# Shaping a helical minibinder against an Imm26 family immunity protein

This site on an Imm26 family immunity protein from Pectobacteriaceae is built mostly from loops, with hydrophobic side chains lying among amides, exposed backbone and charges of both signs. The chemical problem is to cover the greasy parts without stripping water from polar groups that get no partner in return.

The target sequence, which may be one domain of the protein: MVNEISVVKMDVSKKPKRPIKGDVFYFKTNKNEYLYGQVVLADLAVGPFKNTLLICIFDKKTMELQGEVSSNGCEFLVPPIITDESCWKNGYFFYLGNESFDEDVLDDFLFVNPLNNRAYDLSGNLYEGSREGKVVGERALCYFENVIKIIECKLNERFMPN

The starting design, a helical binder of 72 residues: MEDIAELIRRFDRENMPEEEVVRRVREAFASIKDREEFIRIFRKGAAEMKEDYSKYDAKVEYLQIERADELQ

Folding the sequences together gives this model.
């Protein structure tokens, strides 16, 4: 059988804190590799949902847990994701620190609803311009099962034989 | 407003095409014309279910967001 990459669910020995803006987090794969992300916003409203999290997952993988991780110069592993705190509550994401994020890049974020193909900026305004050069995510609230699936799908895309 | 979860289960039992499911859910949401009322209904529903809306079918989530955006 192919040895697929999975994100490890780890023991949550104490109730995780509610994530806040700037929180840097890590997760681990079954290949003993660490990956990292950051909570860029923690009060985002999307459709009927309030107080959602905007997270970025970095395209950076280390064999040992790093004590500090900077977003500067890091590419994204997947498009930005709108989520809740369920990845922390379910033992997938773990707090690492809190660092500033270069908020100038947020101006380039768009979120598309797949049912109508309309793009919206972070403020929820309809965007009708060119999507070239924009960072395009999905206008949806992703709970932990979907977040982990998105990450795993991307990781396995890169390591699976054609 | 109908129980959305039961509506989706019924569509599955009847082997309803995805396009028809989308159409019927849009119709159900269209009956709610006030954005604040729409949002209140969904917050109340989530509280009553003791879980967030993440247990709903993804199509229902997209349609909830679409309707909320239309009512802006």
């Amino acid at each position: 059988m192919v040895n697929e990459i999975s994100v490890v669910k780890m023991d949550v020995s104490k109730k995780p804190k509610r994530p806040i803006k700037g929180d840097v987090f890590y997760f681990k794969t079954n290949k003993n590799e660490y990956l990292y992300g950051q909570v860029v916003l923690a009060d985002l409203a999307v459709g009927p949902f309030k107080n959602t999290l905007l997270i970025c997952i970095f395209d950076k993988k280390t064999m040992e847990l790093q004590g500090e991780v900077s977003s500067n110069g890091c590419e994204f592993l997947v498009p930005p994701i709108i989520t809740d705190e369920s990845c922390w509550k379910n033992g997938y994401f773990f707090y690492l620190g809190n660092e500033s994020f270069d908020e100038d890049v947020l101006d380039d974020f768009l979120f598309v609803n797949p049912l109508n193909n309309r793009a919206y900026d972070l403020s929820g305004n309809l965007y009708e311009g060119s999507r070239e050069g924009k960072v395009v995510g999905e206008r949806a609230l992703c709970y932990f099962e979907n977040v982990i699936k998105i990450i795993e799908c991307k990781l396995n895309e890169r390591f699976m034989p054609n | 407003m109908e129980d959305i979860a039961e509506l989706i289960r019924r569509f599955d039992r009847e082997n309803m095409p995805e396009e028809e499911v989308v159409r019927r859910v849009r119709e159900a949401f269209a009956s709610i014309k006030d954005r604040e009322e729409f949002i209140r209904i969904f917050r109340k529903g989530a509280a009553e279910m003791k879980e967030d809306y993440s247990k709903y079918d993804a199509k229902v989530e997209y349609l909830q967001i679409e309707r909320a955006d239309e009512l802006q």

Every gain, loss and tie described here is a computational estimate, and the structures too are modelled rather than measured. Each round makes one or two swaps in the incumbent, the best design so far, and is judged against it.

## Round 1: Ala68Val + Asp69Asn

Ala68Val + Asp69Asn is predicted to diminish binding sharply, and the starting design stays. In the binder's fourth helix, Ala68 rests on target Gly47, while Asp69 lies against target Tyr120 and forms a salt bridge with target Arg139. The variant cannot be placed reliably on the target. Valine adds bulk and asparagine removes a charge, and either could be responsible.

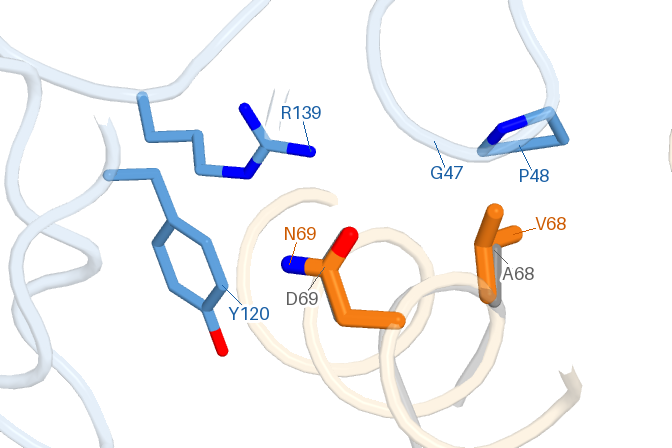
Ala68Val + Asp69Asn is overlaid on the earlier pose, with old side chains gray, new ones orange, and target Gly47, Pro48, Tyr120 and Arg139 blue. Throughout, dashed lines are the polar contacts of just the one model drawn; a bond that most other predictions lack is treated as absent in the text.

## Round 2: Ile65Tyr + Asp69Met

With Ile65Tyr + Asp69Met, predicted binding is much weaker. Ile65, a helical turn before Asp69, nestles among target Val46, Gly47, Phe49, Arg139 and Ala140. Tyrosine may be too large for that space, and methionine cannot keep the salt bridge to Arg139. No trustworthy complex emerges, and the two effects cannot be separated.

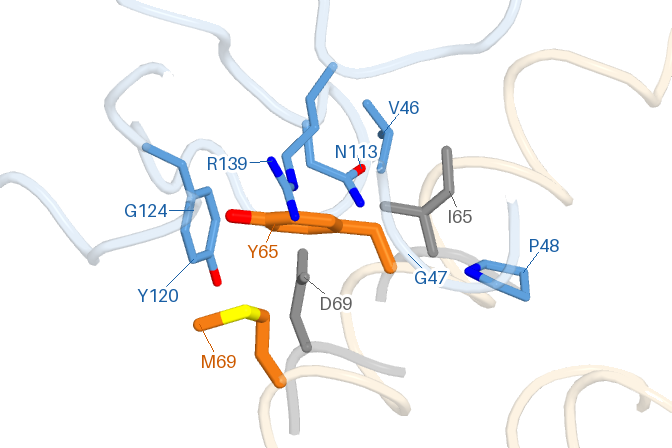
Ile65Tyr + Asp69Met is superposed on the earlier pose near target Val46, Gly47, Tyr120 and Arg139.

## Round 3: Glu66Arg

Glu66Arg ranks far lower than the incumbent. Glu66, also in helix 4, only grazes target Asn113, Leu115 and Asn116, yet with arginine there the binder has no well-defined position. The swap reverses the charge and lengthens the side chain, but such light contacts do not explain so large a loss.

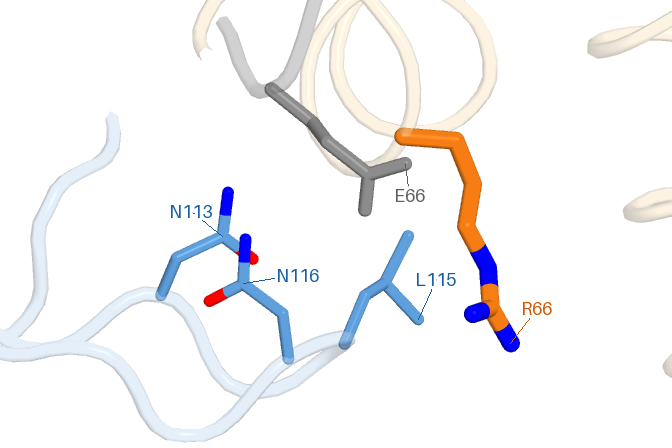
Glu66Arg is laid onto the earlier pose beside target Asn113, Leu115 and Asn116.

## Round 4: Glu66His

The predicted effect of Glu66His is strongly negative. The glancing approach to target Asn113, Leu115 and Asn116 again gives way to an uncertain docking. Histidine is mostly neutral, so added positive charge is unlikely to be the whole story. Both results suggest that the glutamate itself supplies something, perhaps a carboxylate within reach of the target's amides.

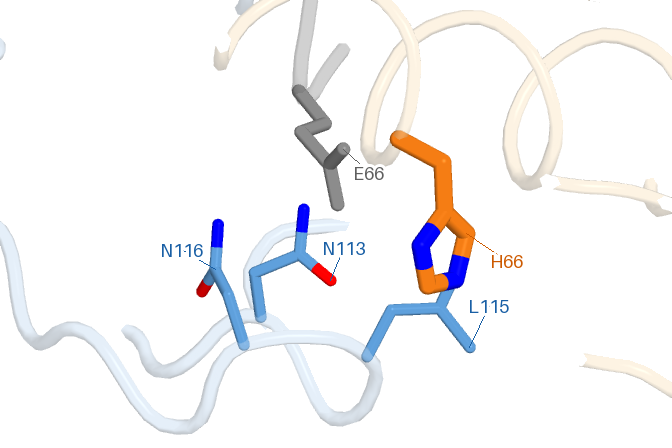
Glu66His is set into the earlier pose with target Asn113, Leu115 and Asn116.

## Round 5: Ala68Thr

Ala68Thr greatly reduces predicted binding. The alanine methyl sits against target Gly47, whereas the threonine variant finds no convincing fit. Packing on glycine means packing directly on backbone, which probably leaves little room for a branched side chain. Threonine is also a poorer helix former than alanine.

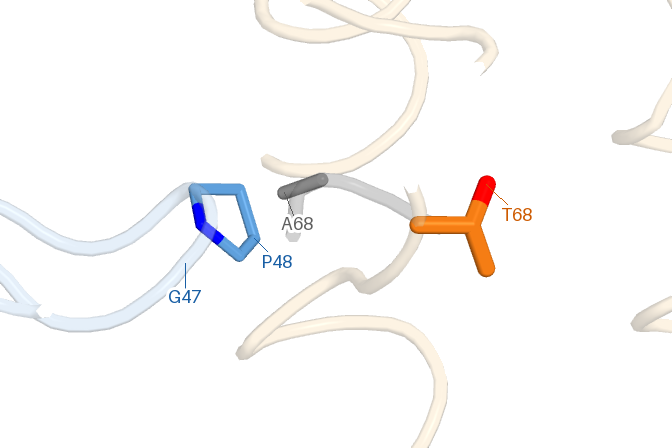
Ala68Thr is overlaid on the earlier pose next to target Gly47 and Pro48.

## Round 6: Glu61Met

Glu61Met is predicted to boost binding, and the variant becomes the incumbent. In helix 4, Glu61 leans on target Phe49 and Leu141 and hydrogen bonds to the Leu141 backbone. Methionine gives up that bond and lies against target Phe49 and Ala140. These neighbours are nonpolar, so a flexible hydrophobic chain plausibly suits them better than a carboxylate that must shed water.

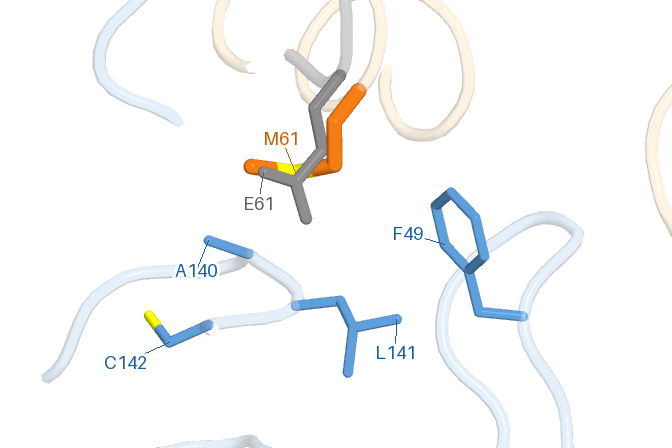
Glu61Met is shown with target Phe49, Ala140, Leu141 and Cys142.

## Round 7: Tyr62Leu + Glu66Lys

Tyr62Leu + Glu66Lys ranks far below the new incumbent. Binder Tyr62 touches target Pro114, Leu115, Glu138 and Ala140, with a hydrogen bond to Glu138 and a backbone hydrogen bond to target Asn113. In this incumbent, Glu66 hydrogen bonds to target Asn116. The variant's placement is too doubtful to read new contacts from. Given rounds 3 and 4, losing Glu66 could be enough, so leucine at 62 cannot be judged separately.

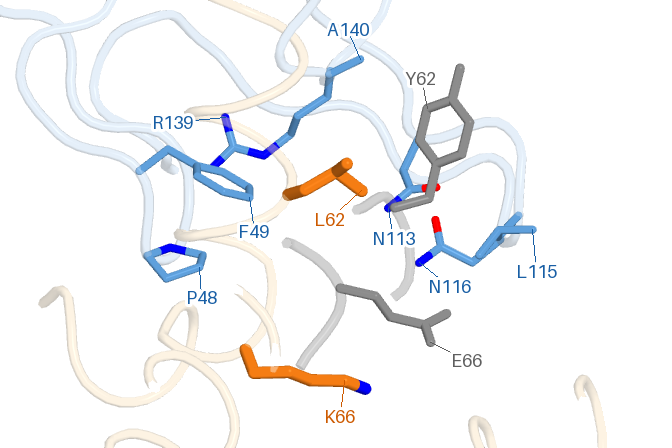
Tyr62Leu + Glu66Lys is superposed on the earlier pose among target Asn113, Leu115, Asn116 and Ala140.

## Round 8: Ala68Leu

Predicted binding is much weaker with Ala68Leu. The close contact with target Gly47 is not replaced by any dependable arrangement. Leucine forms helices well, so helix propensity alone cannot account for this position. Valine, threonine and leucine are all larger than alanine, which makes crowding the simplest inference.

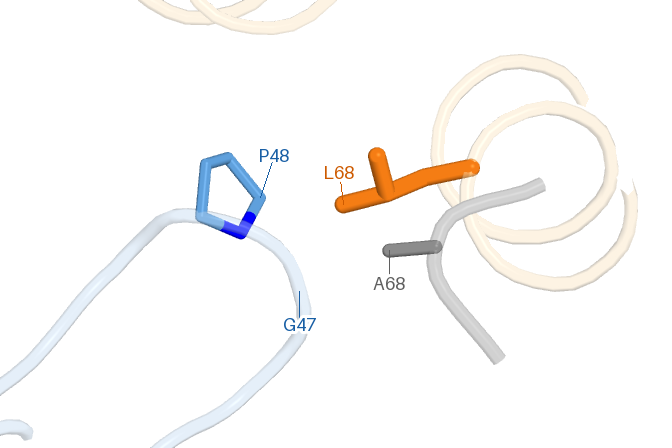
Ala68Leu appears opposite target Gly47 and Pro48.

## Round 9: Asp69Met

On its own, Asp69Met has a large negative predicted effect. Aspartate both contacts target Tyr120 and pairs with target Arg139, and with methionine the complex is poorly defined. Methionine could in principle lie on an aromatic ring, so the missing charge is the likelier cause. This swap could also account for round 2, leaving tyrosine at 65 an open question.

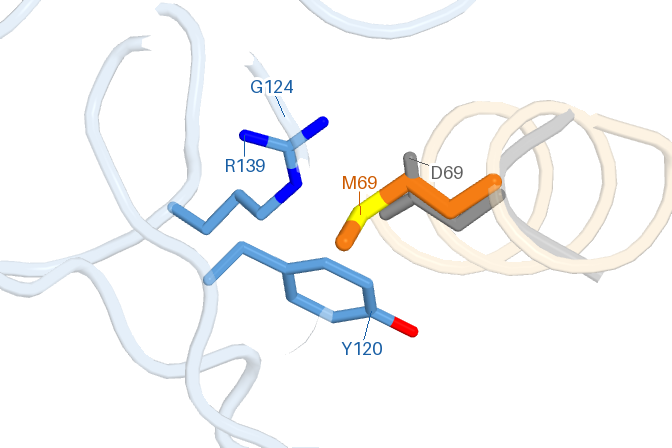
Asp69Met is laid onto the earlier pose with target Tyr120, Gly124 and Arg139.

## Round 10: Lys50Asn + Glu66Tyr

Lys50Asn + Glu66Tyr is predicted to diminish binding severely. The binder's Lys50, in helix 3, forms a salt bridge with target Asp84 and runs along target Tyr143, while Glu66 bonds to target Asn116. The variant settles into no clear binding mode. A short, neutral asparagine cannot replace that ion pair, but Glu66 goes too, so the cost at position 50 is unknown.

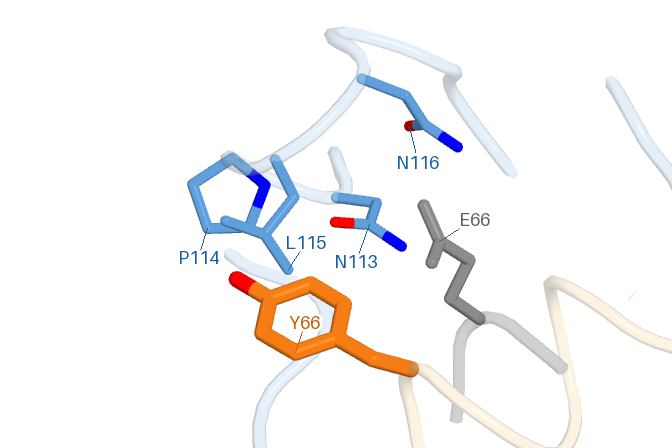
Glu66Tyr is drawn with target Asn113, Pro114, Leu115 and Asn116.

## Round 11: Asn15Asp

Asn15Asp leaves predicted binding essentially unchanged, and the swap is not kept. Position 15 lies in a binder loop, where neither residue makes lasting contact with the target. An extra charge away from the interface appears to matter little.

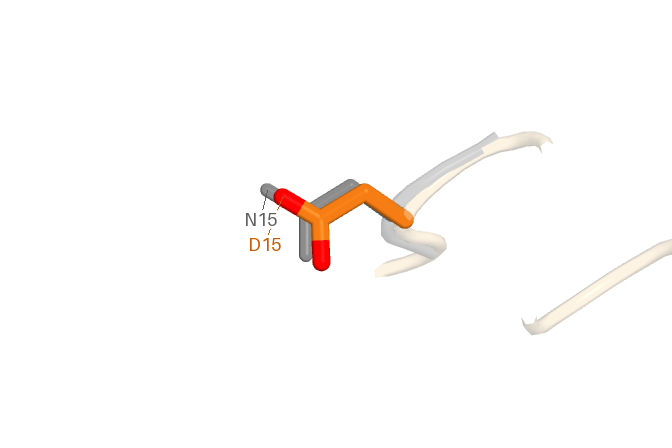
Asn15Asp is shown with no target residue near enough to draw.

## Round 12: Phe42Ala + Tyr62Arg

Phe42Ala + Tyr62Arg improves predicted binding, and both swaps carry forward. In helix 3, alanine still touches target Pro48, as the phenylalanine does. Arg62 keeps the backbone hydrogen bond to target Asn113 and the packing against Pro114 and Leu115. It leaves target Ala140 and now meets Glu138 through a salt bridge.

Elsewhere, binder Arg26 and Arg43 gain hydrogen bonds to the backbones of target Leu115 and Pro48, respectively, and Met61 trades target Ala140 for Tyr143. Binder Gln64 comes off target Pro48, and binder Gln72 loses its bond to the backbone of target Gly124. Removing the ring at 42 may let the helices settle differently, or the ion pair may help, but neither swap can claim the gain alone.

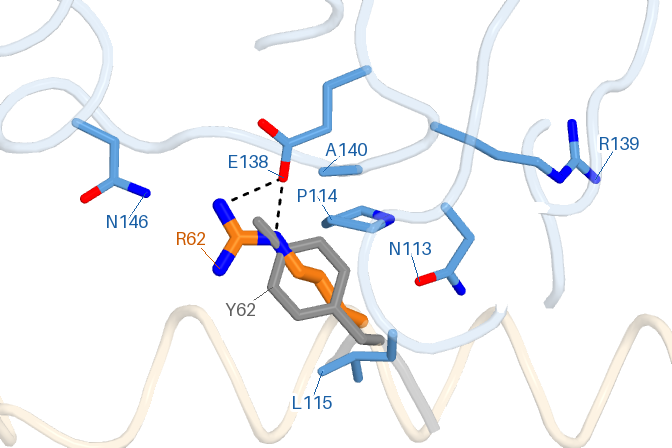
Tyr62Arg is seen among target Asn113, Pro114, Leu115, Glu138 and Ala140.

## Round 13: Arg62Asp

Arg62Asp ranks about level with the incumbent, so arginine stays. Of arginine's contacts, aspartate retains only target Leu115. Binder Glu66 picks up Leu115 and Gln72 regains target Gly124, while Arg26 loses its backbone bond and Ile65 leaves target Gly47. Since reversing the charge costs so little, the salt bridge to target Glu138 is probably dispensable, or else offset by these shifts.

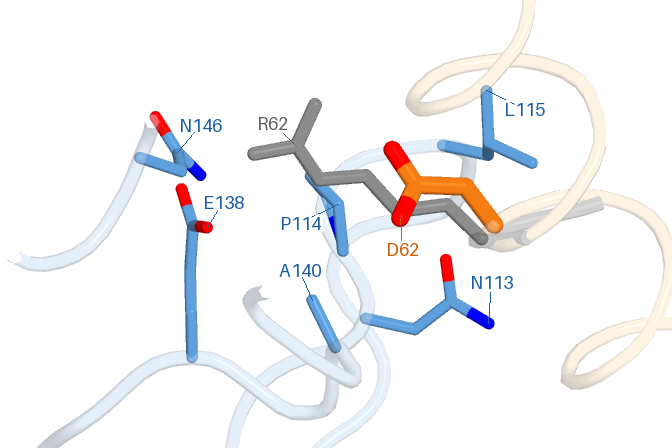
Arg62Asp is pictured beside target Asn113, Pro114, Leu115 and Glu138.

## Round 14: Asp69Asn

Predicted binding is drastically reduced by Asp69Asn. The incumbent holds Asp69 against target Tyr120 and Arg139, whereas the variant yields no credible complex. Asparagine has nearly the same size and shape, making this a clean test of charge. Together with the methionine result, it points to the Arg139 salt bridge as an anchor.

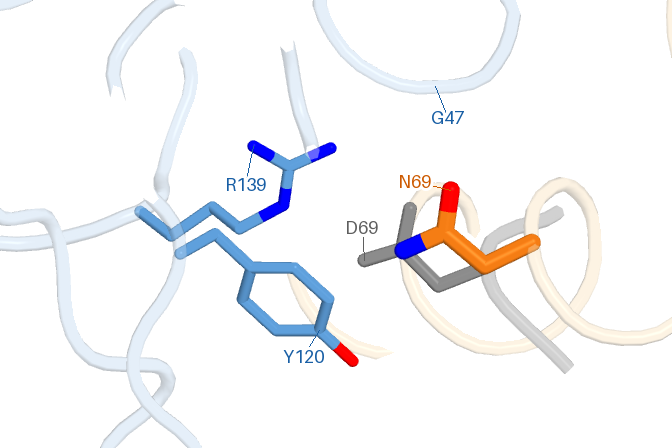
Asp69Asn is shown near target Gly47, Tyr120 and Arg139.

## Round 15: Arg62Glu + Ile65Val

Arg62Glu + Ile65Val ranks lower than the incumbent. Glu62 still covers target Pro114 and Leu115, but loses the bond to Asn113 and brings a negative charge close to Glu138. Val65, one carbon shorter than isoleucine, keeps target Val46, Gly47, Phe49 and Arg139 but no longer reaches Pro48 or Ala140. Repulsion and looser packing may both contribute, although the tolerance of aspartate at 62 argues against blaming charge alone.

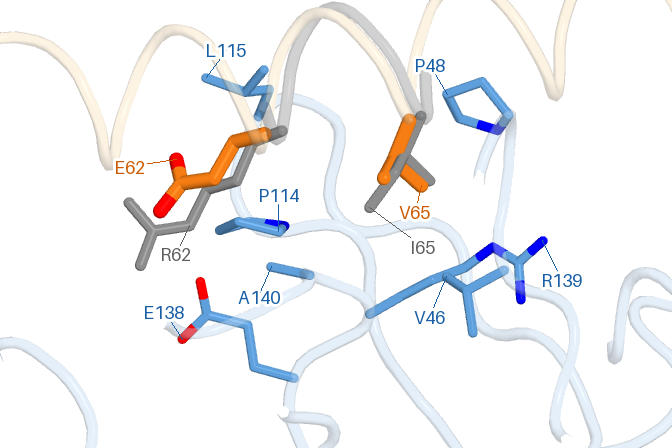
Arg62Glu + Ile65Val appears with target Val46, Pro48, Pro114, Leu115, Glu138 and Ala140.

## Round 16: Arg62Ile

The predicted effect of Arg62Ile is positive, and this variant takes over as the incumbent. Isoleucine forgoes the salt bridge to target Glu138 and the backbone bond to Asn113, keeps Pro114 and Leu115, and adds Ala140. Binder Glu66 now hydrogen bonds to Asn113, and binder Arg43 stops packing against the target's Lys50. Proline, leucine and alanine make a nonpolar patch, and a compact hydrophobic residue seems to use it better than the charged ones do.

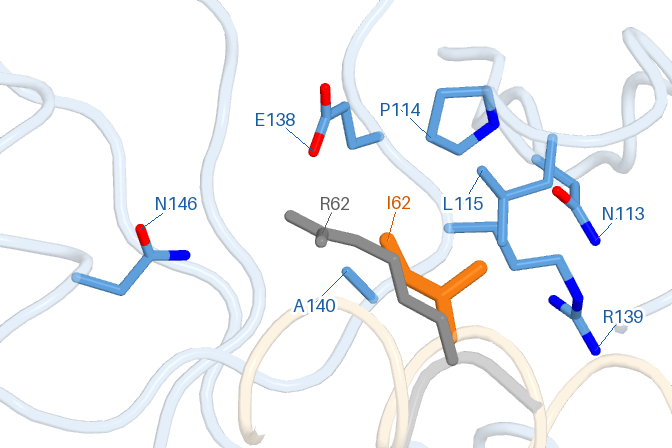
Arg62Ile is drawn among target Asn113, Pro114, Leu115, Glu138 and Ala140.

## Round 17: Gln64Leu + Ile65Asp

Gln64Leu + Ile65Asp makes predicted binding far weaker. Leucine at 64 touches target Phe49, just as glutamine does. Asp65 gains a hydrogen bond to the backbone of target Gly47 and a salt bridge with Arg139, but surrenders the packing against target Val46, Gly47, Phe49 and Ala140.

Binder Lys50 acquires a salt bridge with target Glu85, while binder Arg26, Arg43 and Glu66 lose their respective contacts with target Leu115, Phe49 and Asn113. The new polar bonds probably cannot repay burying a carboxylate in a hydrophobic seat, though Leu64 may share the cost.

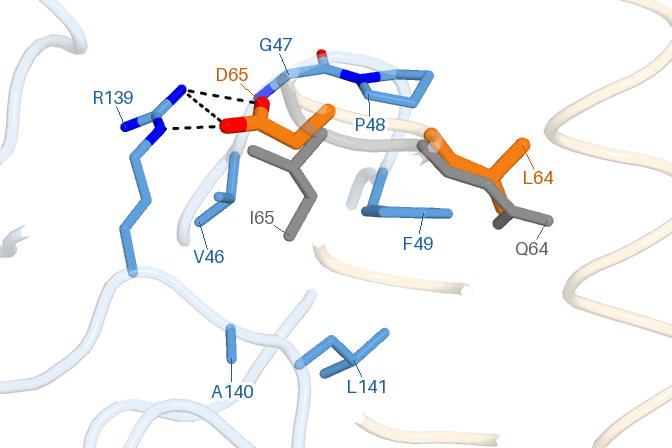
Gln64Leu + Ile65Asp is shown with target Val46, Gly47, Phe49, Arg139 and Ala140.

## Round 18: Ile39Leu + Leu63Phe

Ile39Leu + Leu63Phe ranks much lower, and the incumbent stands. In helix 3, Leu39 preserves the contact with target Pro48. In helix 4, Phe63 only brushes target Leu115, where leucine packs against it.

Binder Arg26 and Ala46 lose hydrogen bonds to target Leu115 and Tyr143, respectively, and binder Arg43 shifts its packing from target Phe49 to Pro48. New contacts from binder Lys50 to target Glu85 and from Glu66 to Leu115 evidently do not compensate. The larger ring may disturb how the helices sit, but neither swap is tested alone.

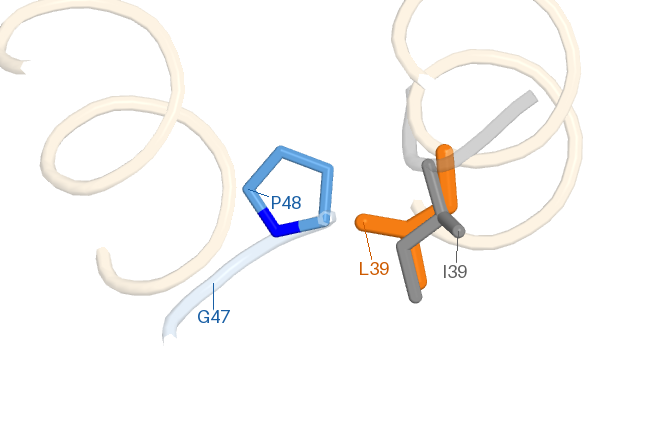
Ile39Leu is seen beside target Gly47 and Pro48.

## The best design and what the target wants

The round 16 design is the best overall and ranks far higher than the start, with a confidently predicted interface. It carries Phe42Ala + Glu61Met + Tyr62Ile, the last by way of arginine.

Its sequence: MEDIAELIRRFDRENMPEEEVVRRVREAFASIKDREEFIRIARKGAAEMKEDYSKYDAKVMILQIERADELQ

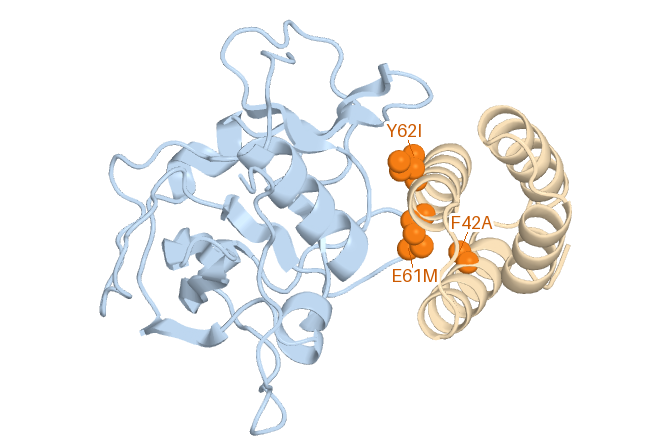
The whole final complex has the target in pale blue and the binder in pale orange, with the side chains from Phe42Ala + Glu61Met + Tyr62Ile as orange spheres.

The predictions favor an interface carried by helix 4, with a hydrophobic centre. Met61 covers target Phe49, Leu141 and Tyr143, Ile62 and Leu63 meet target Leu115, and Ile65 fills the space bounded by target Val46, Gly47, Phe49, Arg139 and Ala140. Position 62 tolerates varied chemistry, with isoleucine ranking highest.

Beside that centre, the predictions favor aspartate at 69 to pair with target Arg139, glutamate at 66 to bond with target Asn113 and Asn116, and a small alanine at 68 against target Gly47 and Pro48. Helix 3 adds Ile39 and Ala42 on target Pro48, and Lys50 on target Asp84 and Tyr143, although their individual worth is untested.

The clearest things to avoid are extra bulk at 68 and loss of the acid at 66 or 69. Paired swaps also suggest, less firmly, avoiding a smaller or charged residue at 65 and an aromatic ring at 63. Additional polar bonds do not by themselves improve predicted binding here, and over the nonpolar patches the predictions favor a well-fitted hydrophobic side chain even at the price of one.